The surface this nanobody covers is mostly helical, with acidic side chains scattered among hydrophobic ones. It belongs to an MmcQ/YjbR family DNA-binding protein from Vibrio.

Target sequence: MNRFCLRIVVQLKSLVSLLLSYKGSTEEFPFGPETQVFKVKGKMFALIGRREGKDFINLKADPEDVPFLIEQFESISGGYHMNKRHWVTVTLDHSENEIVLEDLIAKSYQLVVSKLTKAQKLALSI

Starting nanobody: EVQLVESGGGLVQPGGSLTLSCAASGFTVSNYKMAWYRQAPGKKRELVAGIIDDTRRVYMDSVKGRFTISRDNAKNSVYLQMNSLRAEDTAVYYCARISFPYITGKFSFHWGQGTLVTVSS

In silico complex, binder last:
Amino acid sequence: MNRFCLRIVVQLKSLVSLLLSYKGSTEEFPFGPETQVFKVKGKMFALIGRREGKDFINLKADPEDVPFLIEQFESISGGYHMNKRHWVTVTLDHSENEIVLEDLIAKSYQLVVSKLTKAQKLALSI
Amino acid sequence: EVQLVESGGGLVQPGGSLTLSCAASGFTVSNYKMAWYRQAPGKKRELVAGIIDDTRRVYMDSVKGRFTISRDNAKNSVYLQMNSLRAEDTAVYYCARISFPYITGKFSFHWGQGTLVTVSS
């Protein structure tokens, strides 16, 4: 068995656990088991999918940061099947992701939560 | 004013060792993600090693087991110990502070001026 394949599987489990650790986070499989959608109060903040044999995660980002992120990281591109002004795709295939991935997830969650109603924010105790 | 000053670069033979230093001022290094990048002629700047938090470090595959990133909070400095150096390690090495916008502001890098490492017989 290839060590790279095992490492990818372990990283994916840890990533899913991290995504579910956010308050009010829920997981859905709207396109079958290979596409995992993570929502807070019905609003998507992350999507894990697979493209061309590689896992990826779609995350909401500040539109001012999107061009900068794409320029700085080879593994980051405009949101796959998403609004490319507000979303990025991170291909989950290499170590440079580890330095920024958790921060990008936190920012995506924050951006989505920031647009919830006062009642929805109160329900999250945040 | 945020400043990063690299030192310790130079000419070294293959198999040799160097220690790079990054003296930081205007911020506390333990509060930020700190990294070393490098850029060889004609290539994009690439991550070499990074400090994610108090316990986690990341290394590019080609330097694992040879390079060690560390920091000294008392001296507000970050180091890159480079052992078993190879010709392909020849590059300008940059210290970087990585800032994330979920606290304030925009996602950004602050860079030092760079220090040249040449690995040659």
């Amino acid at each position: 068995m290839n060590r790279f394949c095992l490492r990818i599987v372990v990283q994916l489990k840890s990533l899913v656990s991290l995504l579910l650790s956010y308050k009010g986070s829920t997981e859905e499989f709207p396109f079958g088991p290979e596409t995992q959608v993570f929502k807070v109060k019905g609003k998507m903040f992350a999507l894990i999918g697979r493209r061309e044999g590689k896992d990826f995660i779609n995350l909401k980002a500040d539109p001012e940061d999107v061009p900068f992120l794409i320029e700085q990281f080879e593994s980051i591109s405009g949101g796959y099947h998403m609004n490319k002004r507000h979303w990025v795709t991170v291909t989950l295939d290499h170590s440079e992701n580890e330095i920024v991935l958790e921060d990008l997830i936190a920012k995506s969650y924050q951006l989505v939560v920031s647009k919830l109603t006062k009642a929805q924010k109160l329900a999250l105790s945040i | 004013e945020v400043q990063l000053v690299e030192s310790g670069g130079g000419l070294v033979q293959p198999g040799g060792s160097l220690t790079l230093s990054c003296a930081a001022s205007g911020f506390t290094v333990s509060n930020y993600k700190m990294a070393w990048y490098r850029q060889a002629p004609g290539k994009k700047r690439e991550l070499v090693a990074g400090i994610i938090d108090d316990t986690r470090r990341v290394y590019m595959d080609s330097v694992k087991g040879r390079f060690t990133i560390s920091r000294d909070n008392a001296k507000n400095s970050v180091y890159l110990q480079m052992n078993s150096l190879r010709a392909e390690d020849t590059a300008v090495y940059y210290c970087a502070r990585i800032s994330f916008p979920y606290i304030t502001g925009k996602f950004s890098f602050h860079w030092g001026q760079g220090t040249l490492v040449t690995v040659s017989s």

Every structure and outcome here came from comparing computed models, and nothing was measured. Residues are numbered sequentially along each chain, without an antibody scheme.

At the start, all three of the binder's CDR loops met at target Ile99, and CDR3 also reached target Phe68 and Phe73. Binder Lys33 and Arg56 formed salt bridges with target Asp103 and Glu102, respectively.

## Design 1: Gly50

The first mutation took glycine 50 to phenylalanine in CDR2, where the glycine only grazed target Ile99. The change was predicted to hurt binding badly and was dropped. Phe50 packed against Ile99, but binder Leu47, Ile98 and Phe107 lost contact with target Glu96, Ile99 and Val100, respectively. The ring probably wedged the surfaces apart.

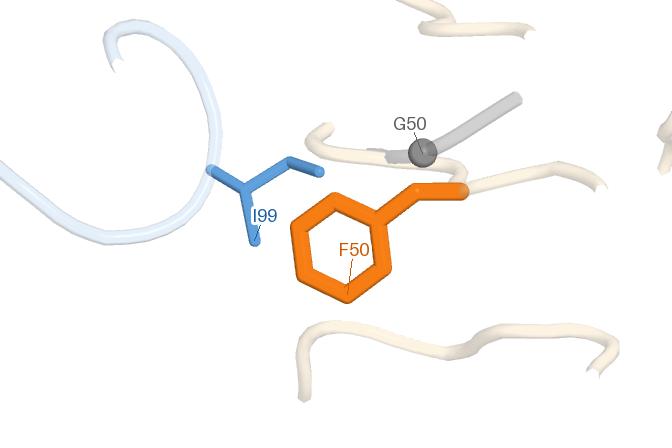
Glycine 50 to phenylalanine beside target Ile99, with the old residue in gray, the new in orange and the target in blue. These views use one predicted model apiece and draw its polar contacts as dashes; the text counts only contacts that most of the models share.

## Design 2: Ser108

Next came serine 108 to methionine, at a CDR3 position that brushed target Phe68. Predicted binding persisted essentially unchanged, so serine stayed. The methionine found no lasting partner on the target.

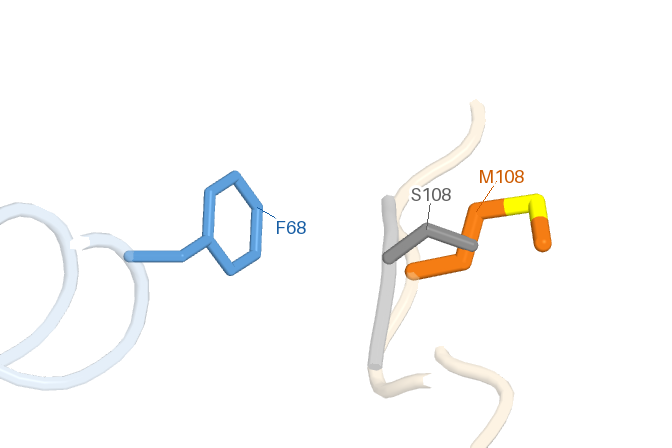
Serine 108 to methionine, with target Phe68.

## Design 3: Met34

Methionine 34 to tyrosine altered a CDR1 residue that scarcely reached target Ile99. Modelled affinity roughly matched the working design's, and the mutation was left behind. Tyr34 made no stable contact. Elsewhere, binder Lys44 gained a salt bridge to target Glu74, while binder Phe107 lost target Val100.

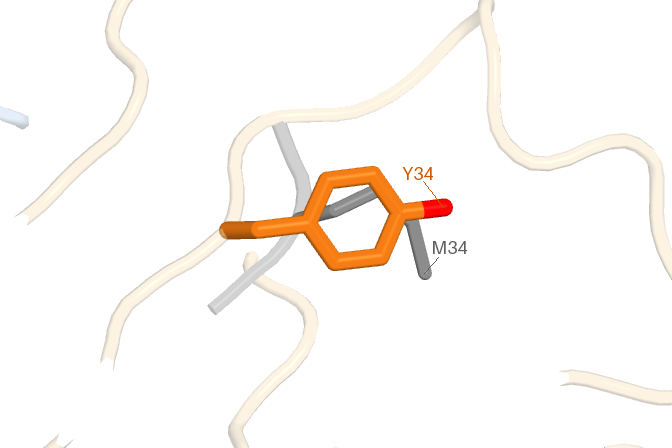
Methionine 34 to tyrosine in close-up.

## Design 4: Phe107

Phenylalanine 107 to valine removed a CDR3 ring that lay against target Asp65, Phe68, Leu69, Phe73 and Val100. Carrying valine, the nanobody was predicted to bind more strongly, and it became the working design. Val107 kept the position's backbone hydrogen bond to Asp65 but packed only against Asp65 and Phe68. The contacts alone do not explain the gain, though the ring may have been crowded.

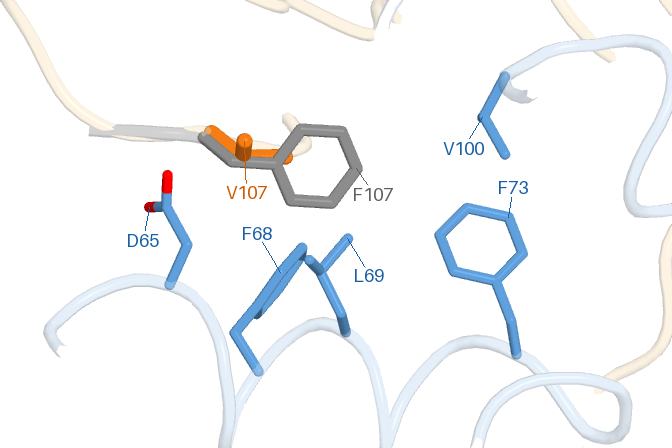
Phenylalanine 107 to valine, with target Asp65, Phe68, Leu69, Phe73 and Val100.

## Design 5: Tyr59 and Tyr102

This design paired tyrosine 59 to threonine with tyrosine 102 to threonine. In CDR2, Tyr59 skimmed target Ser95. In CDR3, Tyr102 by now rested on target Ala106 and Gln110, with a backbone hydrogen bond to target Lys107. Set against the working design, the variant was a stronger predicted binder, and both mutations were kept.

Thr102 preserved those contacts, suggesting that the ring was dispensable, while Thr59 had no steady partner. Binder Met60 gained target Ser95 and Glu96, and binder Phe100 traded target Leu104 for Phe73. Neither mutation can be credited alone.

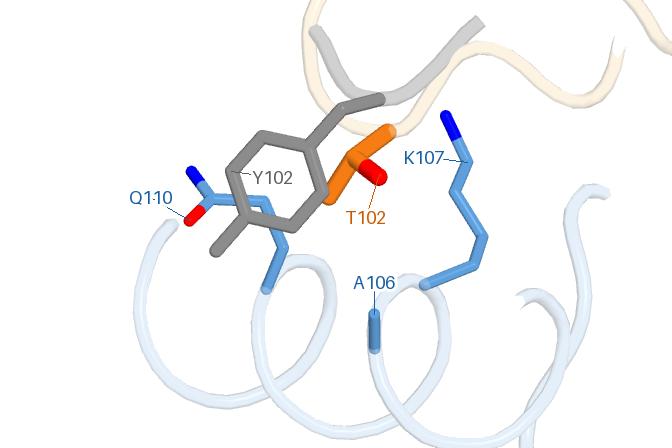
Tyrosine 102 to threonine, with target Ala106, Lys107 and Gln110.

## Design 6: Ile98

Isoleucine 98 to methionine changed a CDR3 residue pressed against target Ile99. The change helped predicted binding and was carried forward. Met98 still met Ile99, now joined by binder Val58. New hydrogen bonds linked binder Tyr37 to the backbone of target Gln72, and binder Asp61 to target Ser95. A side chain unbranched near the backbone may have let the surfaces settle together.

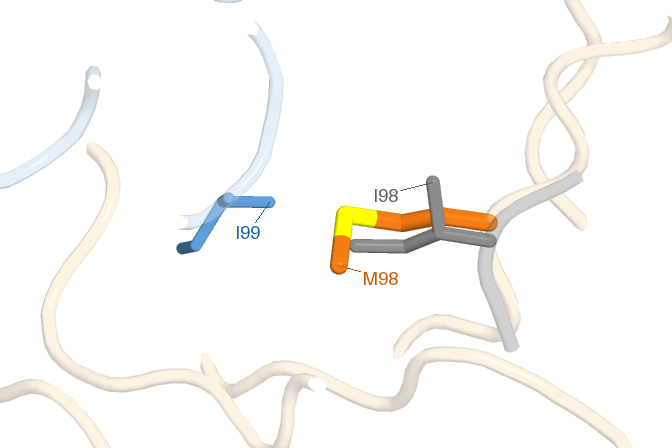
Isoleucine 98 to methionine, with target Ile99.

## Design 7: Arg57 and Met98

Arginine 57 to glutamate came with methionine 98 to leucine. The CDR2 arginine lightly touched target Glu98, and the methionine sat on target Ile99. Computed binding stayed about level, so neither was adopted. Both new residues kept those contacts, although binder Tyr37 lost its hydrogen bond and binder Leu47 and Val58 slipped off Ile99. Position 57 was perhaps too peripheral for its charge to matter much.

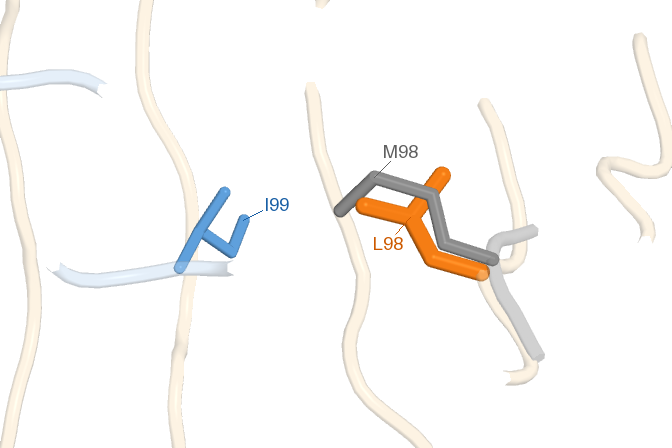
Methionine 98 to leucine, with target Ile99.

## Design 8: Gly50

Glycine 50 to asparagine put a modest polar side chain where the binder just reached target Ile99. Predicted affinity fell sharply, and glycine stayed. The nanobody could not be placed reliably, leaving no contacts to read. Together with the phenylalanine result, this suggested a shortage of room.

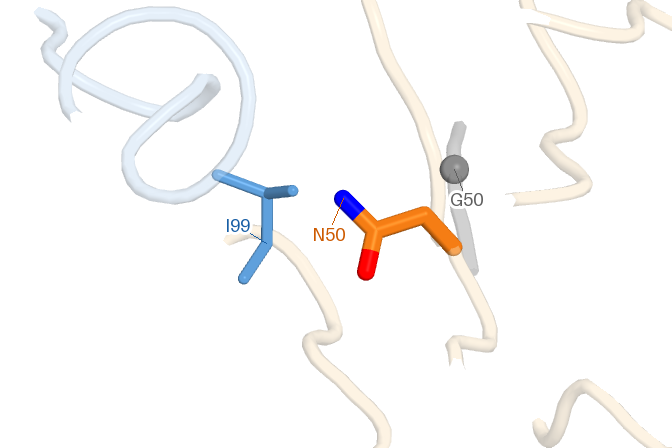
Glycine 50 to asparagine, with target Ile99.

## Design 9: Gly50 and Gly105

Glycine 50 to aspartate was combined with glycine 105 to valine in CDR3. The glycines had made glancing contact with target Ile99 and Lys107, respectively. With both mutations, the nanobody was expected to bind far more weakly, and the pair was discarded. No trustworthy binding arrangement emerged. Crowding at position 50 could have been enough, so the effect of Val105 remained unknown.

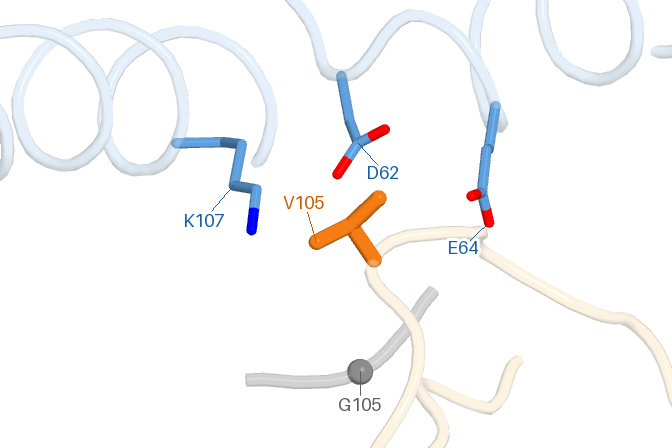
Glycine 105 to valine, laid onto the earlier design's pose, with target Asp62, Glu64 and Lys107.

## Design 10: Pro101

Proline 101 to aspartate replaced a CDR3 residue at the fringe of target Lys107. Compared with the working design, this was a much weaker binder in the model and was set aside. Asp101 formed no stable contact. Binder Thr102 lost its links to target Lys107 and Gln110, and target Phe73 passed from binder Phe100 to Met98. The rigid proline had probably held its neighbors in position.

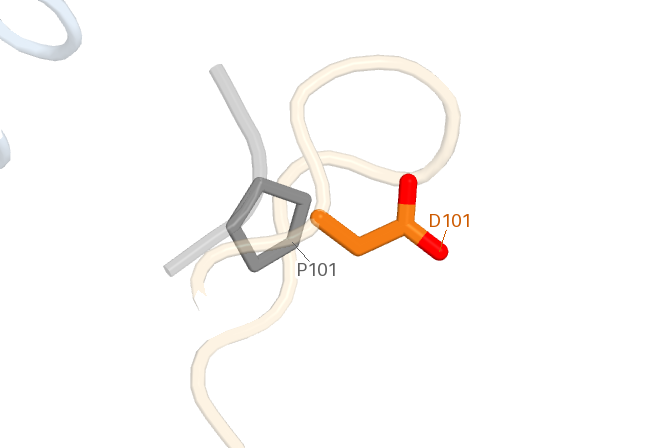
Proline 101 to aspartate in close-up.

## Design 11: Phe100

Phenylalanine 100 to histidine swapped the CDR3 ring lying on target Phe73, Val100 and Asp103. The change severely hurt predicted binding and was rejected. His100 held none of those contacts, and binder Tyr37 and Thr102 lost their hydrogen bonds to the target. New contacts from binder Lys44 and Pro101 did not compensate. A smaller, more polar ring likely suited this largely hydrophobic patch poorly.

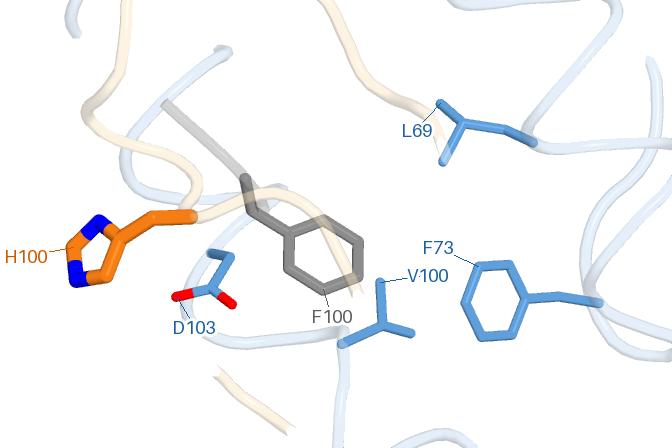
Phenylalanine 100 to histidine, with target Leu69, Phe73, Val100 and Asp103.

## Design 12: Tyr32

Tyrosine 32 to serine shortened a CDR1 residue with no regular target contact. Binding was predicted to remain much the same, and tyrosine was retained. Serine did not engage the target either, which probably explains the indifference.

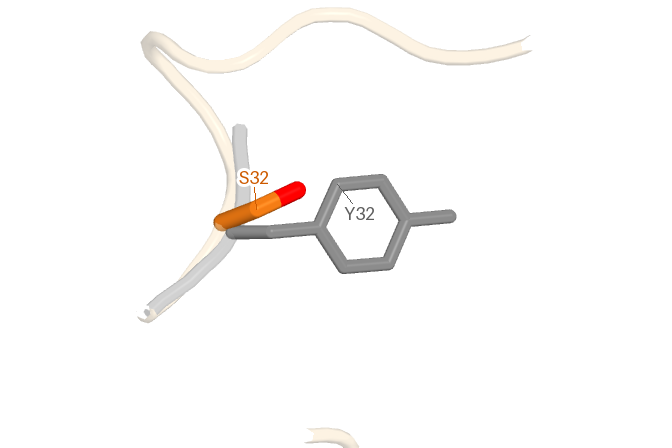
Tyrosine 32 to serine in close-up.

## Design 13: Ile52 and Val107

Isoleucine 52 to tyrosine accompanied valine 107 to asparagine. In CDR2, Ile52 leaned on target Glu98 and Ile99, while Val107 now touched target Asp65, Phe68 and Leu69. Computed affinity dropped steeply, and neither mutation was kept. The model gave no dependable placement. Extra bulk at 52 or polarity at 107 could have been responsible, as could both.

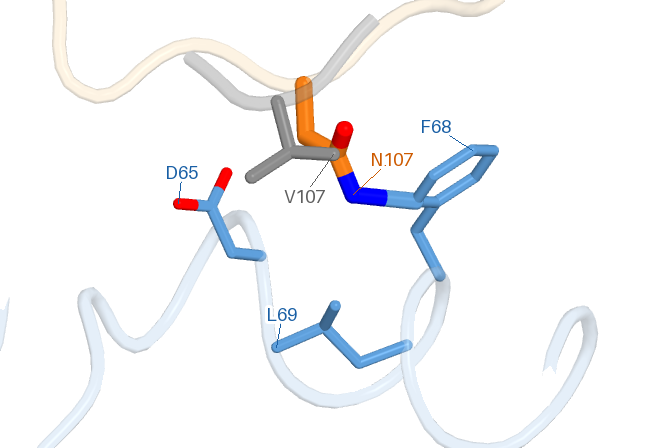
Valine 107 to asparagine, with target Asp65, Phe68 and Leu69.

## Design 14: Thr102 and Val107

Threonine 102 to tyrosine was tried with valine 107 to tryptophan. The threonine contacted target Ala106, Lys107 and Gln110, and the valine target Asp65, Phe68 and Leu69. Carrying both rings, the nanobody was predicted to be a far weaker binder, so the working design stood.

Tyr102 kept only Ala106. Trp107 added target Val100, Asp103 and Leu104 but lost the backbone hydrogen bond to Asp65, while binder Phe100 lost target Phe73 and Val100. Tryptophan may have intruded on Phe100's space, although the two mutations were not separated.

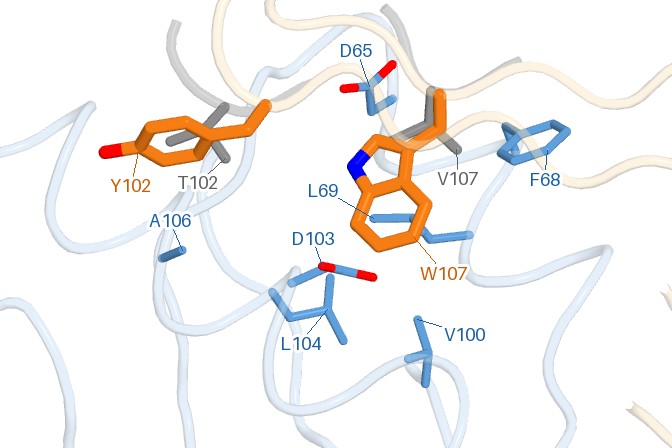
Valine 107 to tryptophan and threonine 102 to tyrosine, with target residues including Asp65, Phe68, Val100 and Ala106.

## Design 15: Thr59

Threonine 59 to leucine revisited the position that skimmed target Ser95. Beside the working design, the variant was a roughly equivalent predicted binder and was not taken up. Leucine touched Ser95 just as faintly, apparently finding little to pack against.

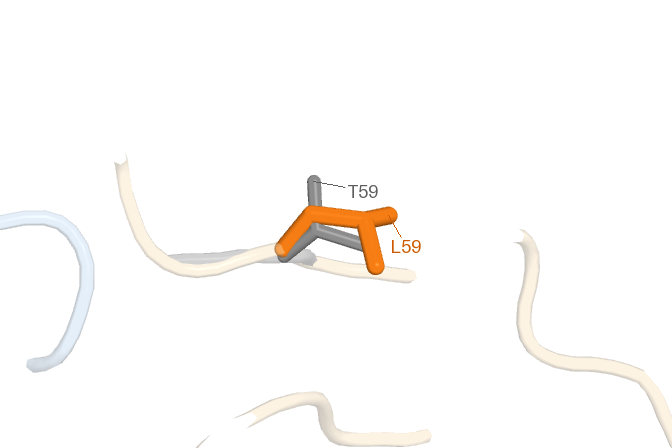
Threonine 59 to leucine in close-up.

## Design 16: Ile52

Isoleucine 52 to methionine changed the side chain resting on target Glu98 and Ile99. The change was about neutral for modelled binding, and isoleucine stayed. Methionine kept both contacts, suggesting that a similarly sized hydrophobic residue could do the same job.

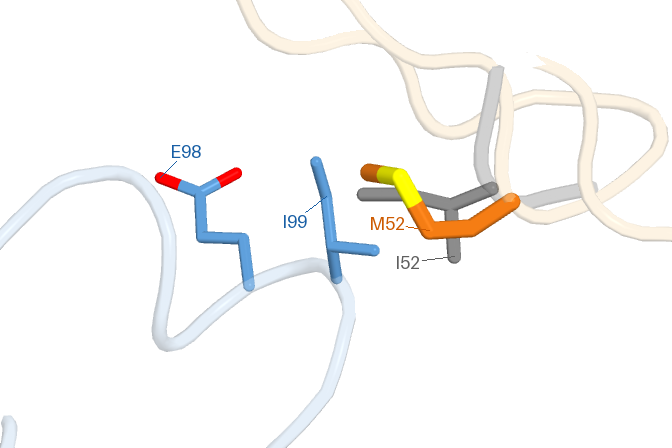
Isoleucine 52 to methionine, with target Glu98 and Ile99.

## What this target wants

The best overall was design 6, which combined phenylalanine 107 to valine, tyrosine 59 to threonine, tyrosine 102 to threonine and isoleucine 98 to methionine. It was predicted to bind far better than the start, with a confidently modelled interface.

Final nanobody: EVQLVESGGGLVQPGGSLTLSCAASGFTVSNYKMAWYRQAPGKKRELVAGIIDDTRRVTMDSVKGRFTISRDNAKNSVYLQMNSLRAEDTAVYYCARMSFPTITGKVSFHWGQGTLVTVSS

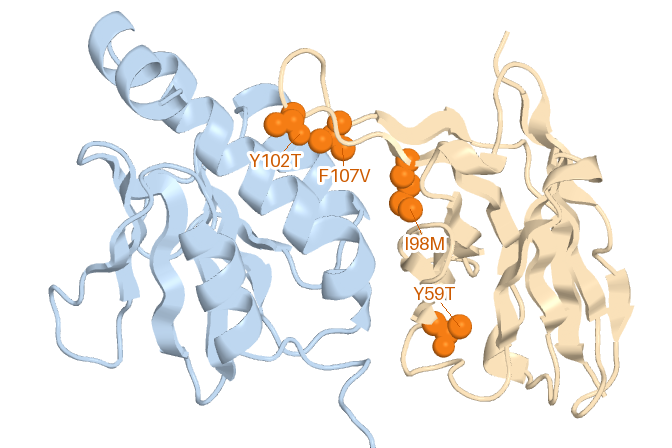
The final complex, with the target in pale blue, the binder in pale orange and the changed side chains as orange spheres.

The predictions favored a hydrophobic collar around target Ile99, built from binder Leu47, Ile52, Val58 and Met98, with methionine also acceptable at 52. They favored phenylalanine at binder position 100 against target Phe73 and Val100, and a compact valine at 107 against target Phe68 and Leu69, with binder Phe109 packing alongside. Threonine sufficed at 102. The salt bridges from binder Lys33 and Arg56 to the target's acidic residues persisted, though no mutation tested them.

The changes to avoid, by these predictions, were adding a side chain at Gly50, putting aspartate in place of Pro101 and making position 100 more polar. Bulky or polar residues at 107 were also suspect, though part of that evidence came from paired mutations. Single mutations at 32, 34, 59 and 108 mattered little. Gly50 and Pro101 hardly touched the target either, yet seemed to provide the room and loop shape that their neighbors needed.